The surface this binder covers is a mostly helical face of an HPt domain-containing protein from Bacteroidia. Phenylalanine, leucine, isoleucine and valine side chains form a greasy patch, bordered by acidic residues, a short glycine-rich loop and a polar stretch of histidine, threonine and serine.

The target's sequence is: MEKENYPLDLGYLDDVAGGDIEFKKELVKIFLQQVPVFIENMKKFQVEKDLENLAKEAHTAKSSVLIFGMEETGANLKKIQLLAEENQTQQIPMLLEKSIRDMEEIILPLQHFMES

The starting design, an 80-residue minibinder, is: SLMKELIDLILNNKKVIGDLAANGMARALSYAYKSGFPAFMIFVLFAAKSYTQKLKAKRPHEVYDMVLKKIDETIEELRQ

Predicted structure:
Amino acid sequence: MEKENYPLDLGYLDDVAGGDIEFKKELVKIFLQQVPVFIENMKKFQVEKDLENLAKEAHTAKSSVLIFGMEETGANLKKIQLLAEENQTQQIPMLLEKSIRDMEEIILPLQHFMES
Amino acid sequence: SLMKELIDLILNNKKVIGDLAANGMARALSYAYKSGFPAFMIFVLFAAKSYTQKLKAKRPHEVYDMVLKKIDETIEELRQ
């Protein structure tokens, strides 16, 4: 039996979309388009040691994943943001790896939602 | 602000857009505006743009052109 690492909780998304299922699907569609961009950018900024842009990207990713009920991922992205702003980089690789894995693992469940 | 003007435009045209769609977009745009984060606001604006284009495709109307123009103007402002 396959266990989902990120069970979907779309309750907050329902509130944001005002009960409009079609608009909810548009929000999911745009999020799915942005996930690879968040991942690619944060990896790039980490390698370049561009902490200012890493913090900005982590903050944007945090705001987006929280709409989709990804509370632990959001907390980790906030930690990345704060650590990058403080130039305290030792924990960032571990937090980033976990955050990327979470975002990758939500893709298939959200794609399945789009098809239902 | 351009975001508030967009929200008002949508809400003032519910007869064309439909109550459910107008309220949904306005609510999401209000959430994004309260965040104060341009990248997040642009994310929601892209979703509103995509949705408005779908609504226009189903039933063309000049209101949708007004909404799409205001969305584009708002995105451009946020990118400065």
């Amino acid at each position: 039996m396959e266990k989902e690492n990120y069970p979907l909780d779309l309750g907050y998304l329902d509130d944001v979309a005002g009960g409009d299922i079609e608009f909810k699907k548009e929000l999911v569609k745009i999020f799915l388009q942005q996930v690879p961009v968040f991942i690619e950018n944060m990896k790039k900024f980490q390698v370049e040691k561009d902490l200012e842009n890493l913090a900005k990207e982590a903050h944007t990713a945090k705001s987006s994943v929280l709409i989709f009920g990804m509370e632990e991922t959001g907390a980790n992205l906030k930690k990345i943001q704060l650590l990058a702003e403080e130039n305290q980089t030792q924990q960032i690789p571990m937090l980033l790896e976990k955050s990327i894995r979470d975002m990758e693992e939500i893709i298939l469940p959200l794609q399945h939602f789009m098809e239902s | 602000s351009l975001m508030k003007e967009l929200i008002d435009l949508i809400l003032n045209n519910k007869k064309v857009i439909g109550d459910l769609a107008a309220n949904g977009m306005a609510r999401a745009l209000s959430y994004a505006y309260k965040s104060g984060f341009p990248a997040f606001m642009i994310f929601v604006l892209f979703a509103a743009k995509s949705y408005t284009q779908k609504l226009k495709a189903k039933r063309p109307h000049e209101v949708y052109d007004m909404v799409l123009k205001k969305i584009d103007e708002t995105i451009e402002e946020l990118r400065q």

The binder meets this face with its second and third helices and the loop between them. Each design below alters the binder and is ranked against the baseline, meaning the best design so far. All structures and outcomes are computed, and none has been confirmed by experiment.

Q: The binder's R27, in helix 2, rests against the target's D15 and hydrogen bonds to its backbone. Assume R27N is introduced. Is binding predicted to drop?

A: No, it's predicted to rise, and R27N joins the baseline. N27 hydrogen bonds to the target's backbone at both D15 and V16. Next door, the binder's A28 gains packing and a backbone hydrogen bond with V16. Farther off, binder F43 picks up target F68, while binder F40 loses target S63. The shorter polar side chain probably lets helix 2 settle closer.

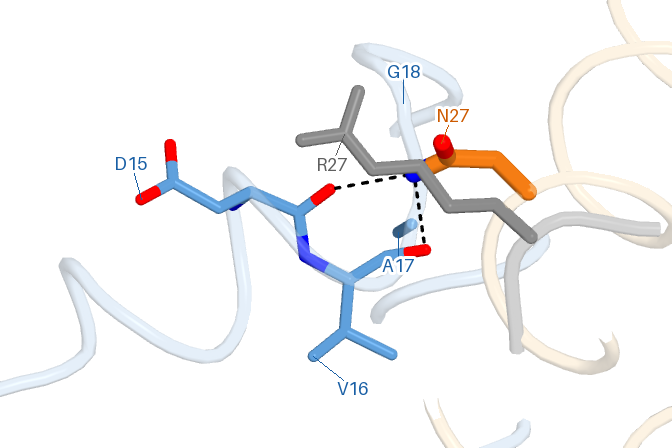
R27N, with the old side chain in gray, the new one in orange, and target residues D15, V16, A17 and G18 in blue. Only one of the repeated predictions is pictured each time, with dashes for its possible hydrogen bonds; the text follows the consensus of the predictions, so the two can differ.

Q: A21, also in binder helix 2, only grazes the target's D20. Would the A21F variant hurt the binder's grip?

A: Yes, predicted binding weakens sharply, so A21 stays. The phenylalanine hardly reaches D20 either, and binder F43 gains a contact with target Q34. These contacts don't explain so large a loss.

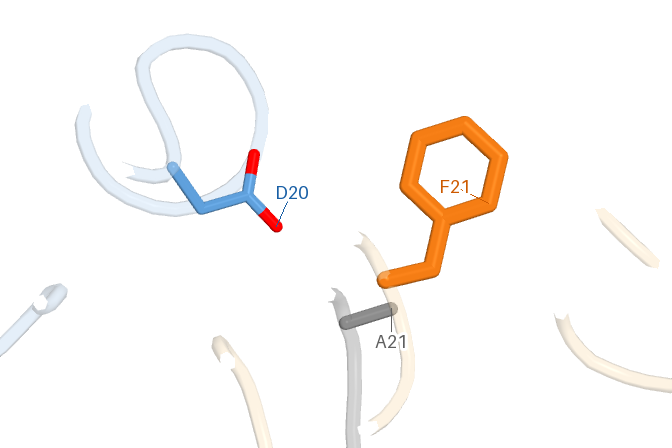
A21F beside the target's D20.

Q: In helix 3, the binder's Y51 hydrogen bonds to target D20 and lies against D20, E22, F23 and E26. Were the binder to carry Y51K, how would it fare?

A: It is predicted to do far worse than the baseline, which keeps Y51. Lysine forms a salt bridge with D20 and still touches F23, but gives up E22 and E26. A complementary charge is apparently a poor substitute for a broad ring tipped with a hydroxyl, even among acidic neighbors.

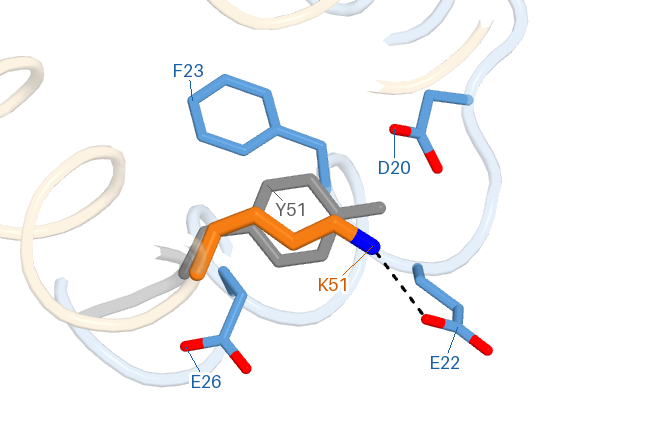
Y51K among target residues D20, E22, F23 and E26.

Q: Binder A28 touches the target's V16 and F23 and shares a backbone hydrogen bond with V16, while binder F46, in helix 3, leans on target I30. Do A28G and F46L together make a better or a worse binder?

A: A better one, by prediction, and both changes carry forward. G28 keeps the backbone bond but sheds the side-chain packing, L46 still meets I30, and binder N27 now touches target G18. Removing a methyl group may ease the approach to the target's loop, though neither change can be credited alone.

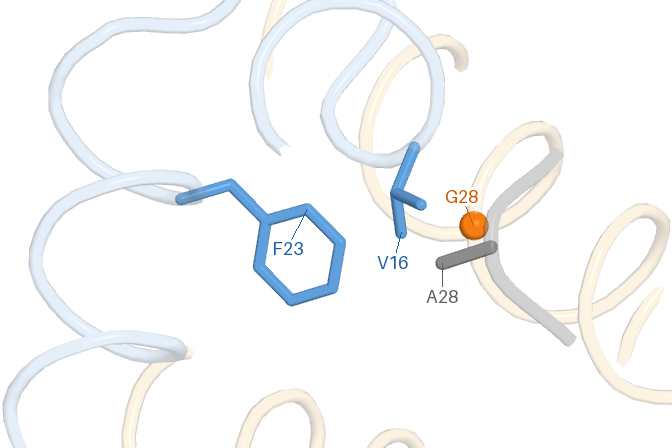
A28G next to the target's V16 and F23.

Q: The binder's Y31, in helix 2, covers target Y12, D15 and V16, and its L46 sits on target I30. Assume Y31M and L46Y are introduced. Is binding predicted to drop?

A: No, it's predicted to rise, and this design becomes the baseline. M31 and Y46 touch the same target residues as their predecessors. Flexible methionine may fit its spot better than a rigid ring, but this pair alone can't tell us which change matters.

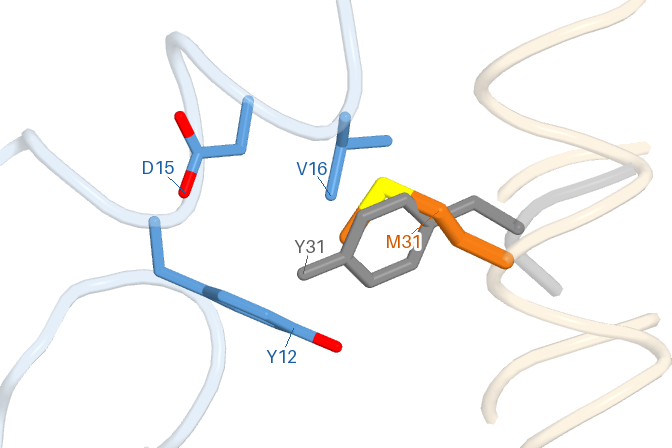
Y31M against target residues Y12, D15 and V16.

Q: The binder's Y46 now rests on target I30. Would going back to leucine, with Y46L, hurt its grip?

A: No, predicted binding holds about steady, and the baseline retains Y46. Leucine reaches I30 too, so either side chain seems adequate. This also points to Y31M as the likely source of the previous gain.

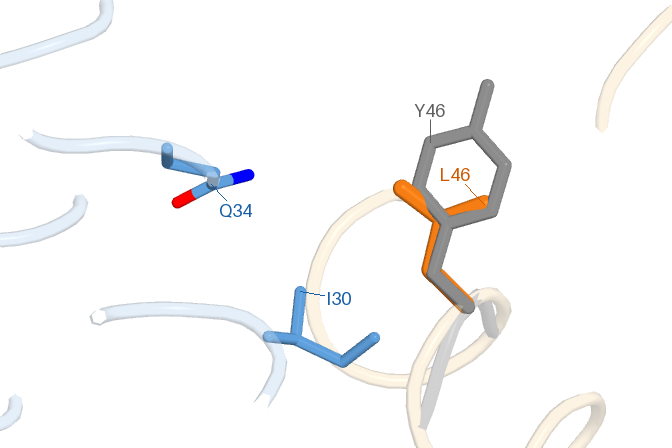
Y46L near the target's I30 and Q34.

Q: Binder M31 lies over target Y12, D15 and V16, while binder Y51 bonds to target D20 and spans E22, F23 and E26. Were the binder to carry M31Q and Y51T, how would it fare?

A: Worse than the baseline, the prediction says, and neither change is kept. Q31 hydrogen bonds to the backbone of D15 and holds on to V16, but loses Y12. T51 only brushes F23 and E26, and the binder's K54 ends up near the like-charged target K29. Losing the tyrosine is a plausible cause, given Y51K, although glutamine may contribute.

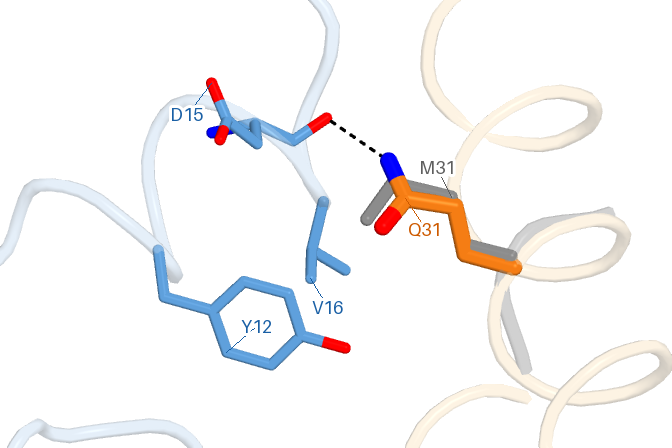
M31Q with the target's Y12, D15 and V16.

Q: In the baseline, the binder's loop residue F37 has no consistent contact with the target. Does F37D make this a better or a worse binder?

A: A better binder, as modelled, so F37D is adopted. D37 hydrogen bonds to the target's H59 and S63, and binder F43 adds a contact with target Q34. A small carboxylate probably suits this polar edge because it accepts hydrogen bonds that a phenyl ring cannot.

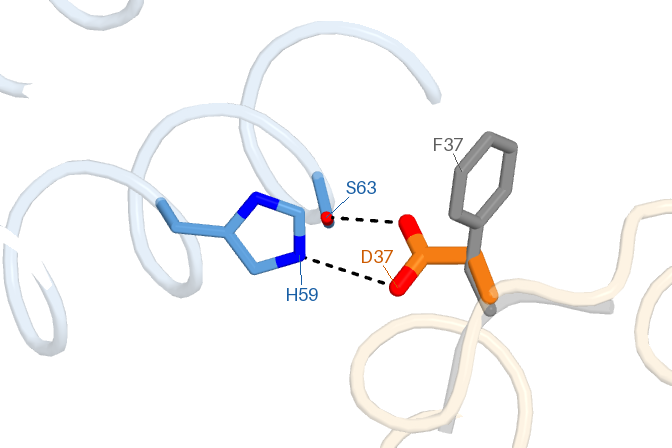
F37D beside target residues H59 and S63.

Q: Back in helix 2, the binder's M31 contacts target Y12, D15 and V16. Assume M31H is introduced. Is binding predicted to drop?

A: No, it's predicted to stay roughly level, and M31 remains. Histidine keeps D15 and V16 but misses Y12, and binder F40 loses touch with V16. Reaching Y12 from this position appears to be optional.

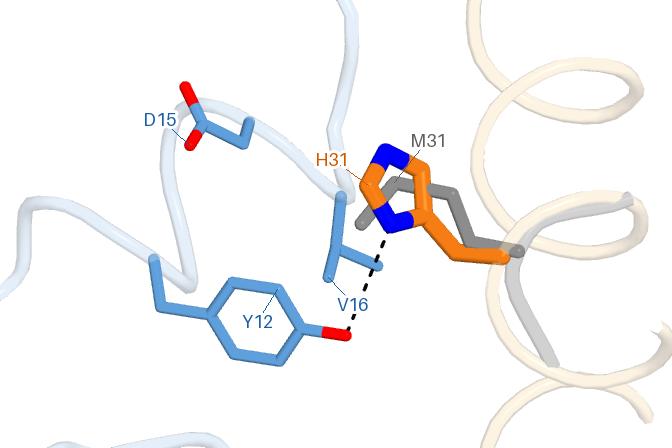
M31H alongside the target's Y12, D15 and V16.

Q: Binder D37 hydrogen bonds to target H59 and S63, and binder A48, in helix 3, just skims target F23. Would a variant with D37L and A48W hurt the binder's grip?

A: Yes, it would greatly weaken predicted binding, and the baseline stands. The binder can't be placed reliably on the target, so there are no new contacts to read. Leucine cannot make aspartate's side-chain hydrogen bonds, and tryptophan may be too bulky for its site. Either could be responsible.

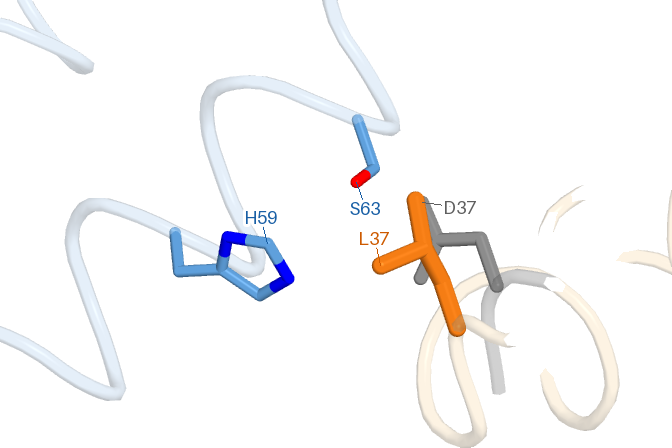
D37L with target residues H59 and S63.

Q: The binder's F43, in helix 3, nestles among target L27, I30, F31, Q34, I67 and F68, while its D37 bonds to target H59 and S63. Were it to carry D37S and F43W, how would it fare?

A: Far worse than the baseline in the prediction, so both changes are dropped. S37 loses the hydrogen bonds and scarcely reaches S63. W43 keeps most of the packing and bonds to the backbone of L27, but loses Q34. The cost could come from the loosened loop, from a larger ring in a snug pocket, or from both.

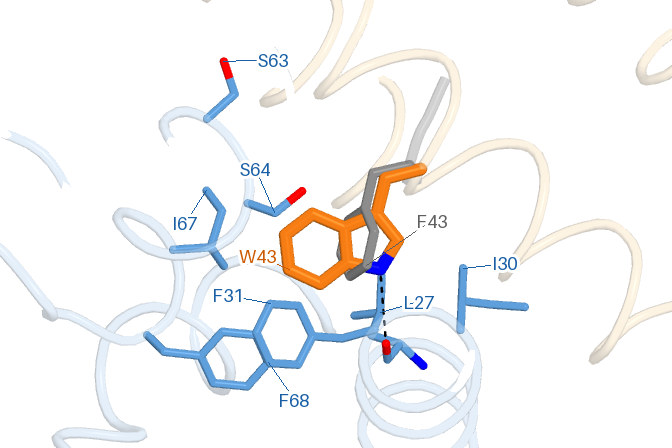
F43W amid target residues including L27, I30, F31, I67 and F68.

Q: L20, in binder helix 2, leans against D20 in the target's loop. Does L20N give a better or a worse binder?

A: Neither; predicted binding stays comparable, and L20 is retained. Asparagine makes only glancing contact with the target's D20, which suggests that leucine's packing there is worth little.

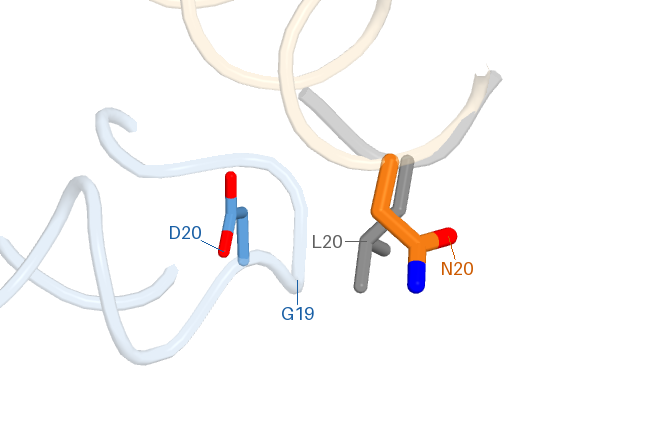
L20N near the target's G19 and D20.

Q: The binder's A47, in helix 3, is tucked against target F23, E26 and L27. Assume A47Y is introduced. Is binding predicted to drop?

A: Yes, it's predicted to drop steeply, and A47 stays. No trustworthy arrangement of the complex emerges. Alanine already touches the target helix here, so there is probably no room for a tyrosine ring.

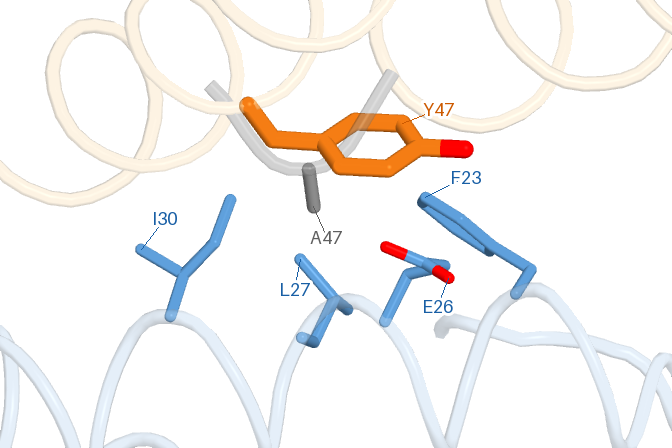
A47Y with target residues F23, E26, L27 and I30.

Q: Binder A21 sits at the fringe of target D20, and binder S50, in helix 3, hydrogen bonds to target E26 and K29. Would A21R with S50L hurt the binder's grip?

A: No, binding is expected to hold about steady, and the baseline is unchanged. R21 hardly engages D20, despite its opposite charge. L50 trades the hydrogen bonds for packing against target K29 and I30, perhaps an even exchange. Since arginine is tolerated here, size alone is unlikely to explain the A21F result.

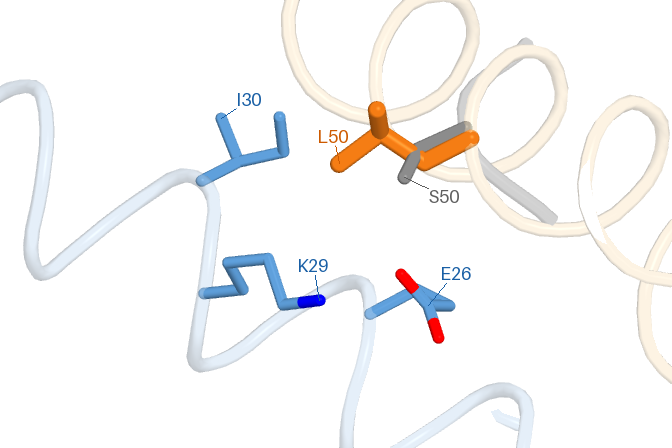
S50L beside the target's E26, K29 and I30.

Q: In helix 3, binder F40 touches target Y12, V16 and I67, and binder F43 fills the patch formed by target L27, I30, F31, Q34, I67 and F68. Were the binder to carry F40Y and F43W, how would it fare?

A: It is predicted to do worse than the baseline, so both phenylalanines stay. Y40 hydrogen bonds to Y12 but loses V16. W43 reaches target L13 and bonds to the backbone of L27, yet gives up F31 and Q34. Binder D37 also loses its bond to target H59. The new polar contacts seem not to repay what is disturbed. Both designs with F43W fall behind, though neither tests it alone.

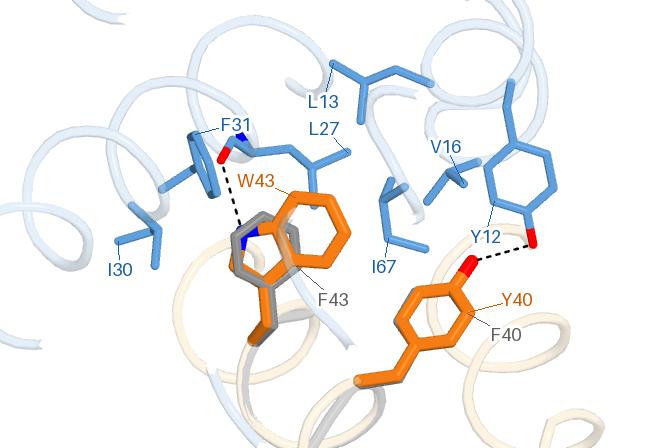
F40Y and F43W among target residues Y12, L13, V16, L27, I30, F31 and I67.

Q: The binder's M25, in helix 2, rests on target F23. Does M25V turn this into a better or a worse binder?

A: Neither; it is computed to be comparable, and M25 stays. Valine also touches F23, so a smaller hydrophobic side chain appears to be enough.

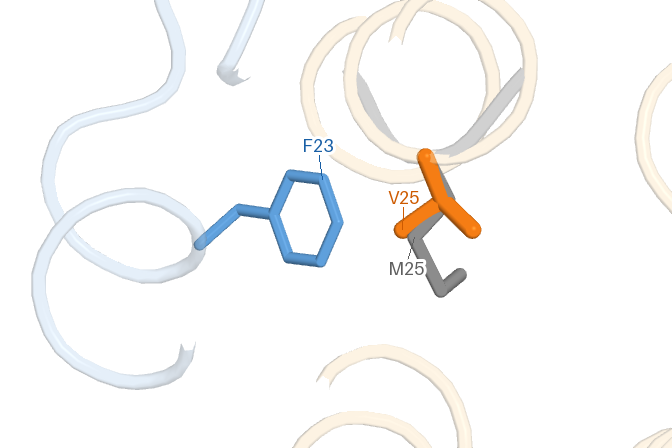
M25V next to the target's F23.

Q: Binder A48 makes only faint contact with target F23. Assume A48Y is introduced. Is binding predicted to drop?

A: Yes, the predicted drop is large, and A48 is kept. The complex has no dependable modelled structure. A big ring may crowd the target or disrupt the binder's own helix packing. By extension, A48W could have been enough to sink the earlier design with D37L.

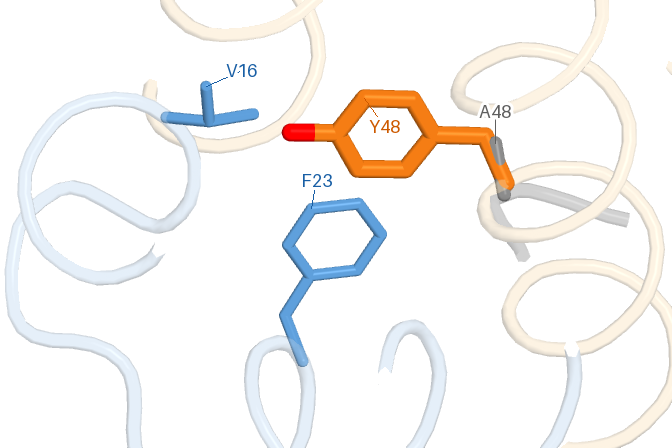
A48Y with target residues V16 and F23.

The best design overall is the baseline established with F37D. It differs from the start by R27N, A28G, Y31M, F37D and F46Y, ranks far above it in predicted binding, and has a confidently modelled interface.

Its sequence is: SLMKELIDLILNNKKVIGDLAANGMANGLSMAYKSGDPAFMIFVLYAAKSYTQKLKAKRPHEVYDMVLKKIDETIEELRQ

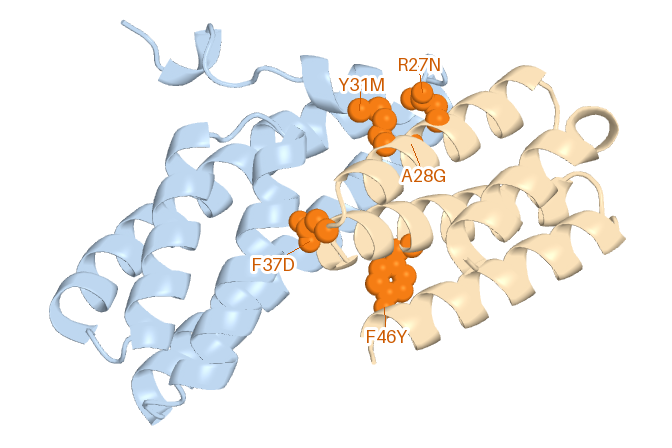
The whole final complex, with the target in pale blue, the binder in pale orange, and side chains that differ from the start as orange spheres.

So what does this target want? At the center, the predictions favor phenylalanines at binder positions 40 and 43, covering the hydrophobic surface around target V16, L27, I30, F31, I67 and F68. They also favor tyrosine at binder position 51, with its ring on target F23 and a hydrogen bond to target D20.

At the edges, short polar side chains do well: binder N27 against the backbone of target D15 and V16, and binder D37 against target H59 and S63. Small residues suit the binder's closest approaches, with alanine at 47 and 48, and glycine at 28, although glycine is only tested alongside another change. Methionine is favored at binder position 31, with histidine comparable. There is more freedom at binder positions 20, 25, 46 and 50, where the alternatives tried against the later baselines leave predicted binding about level.

The predictions argue against aromatic rings at binder positions 21, 47 and 48, and against trading Y51 for lysine just to gain a salt bridge. Less certainly, because the evidence comes from paired changes, they also disfavor shrinking Y51, enlarging the central phenylalanines or giving up the hydrogen bonds of D37.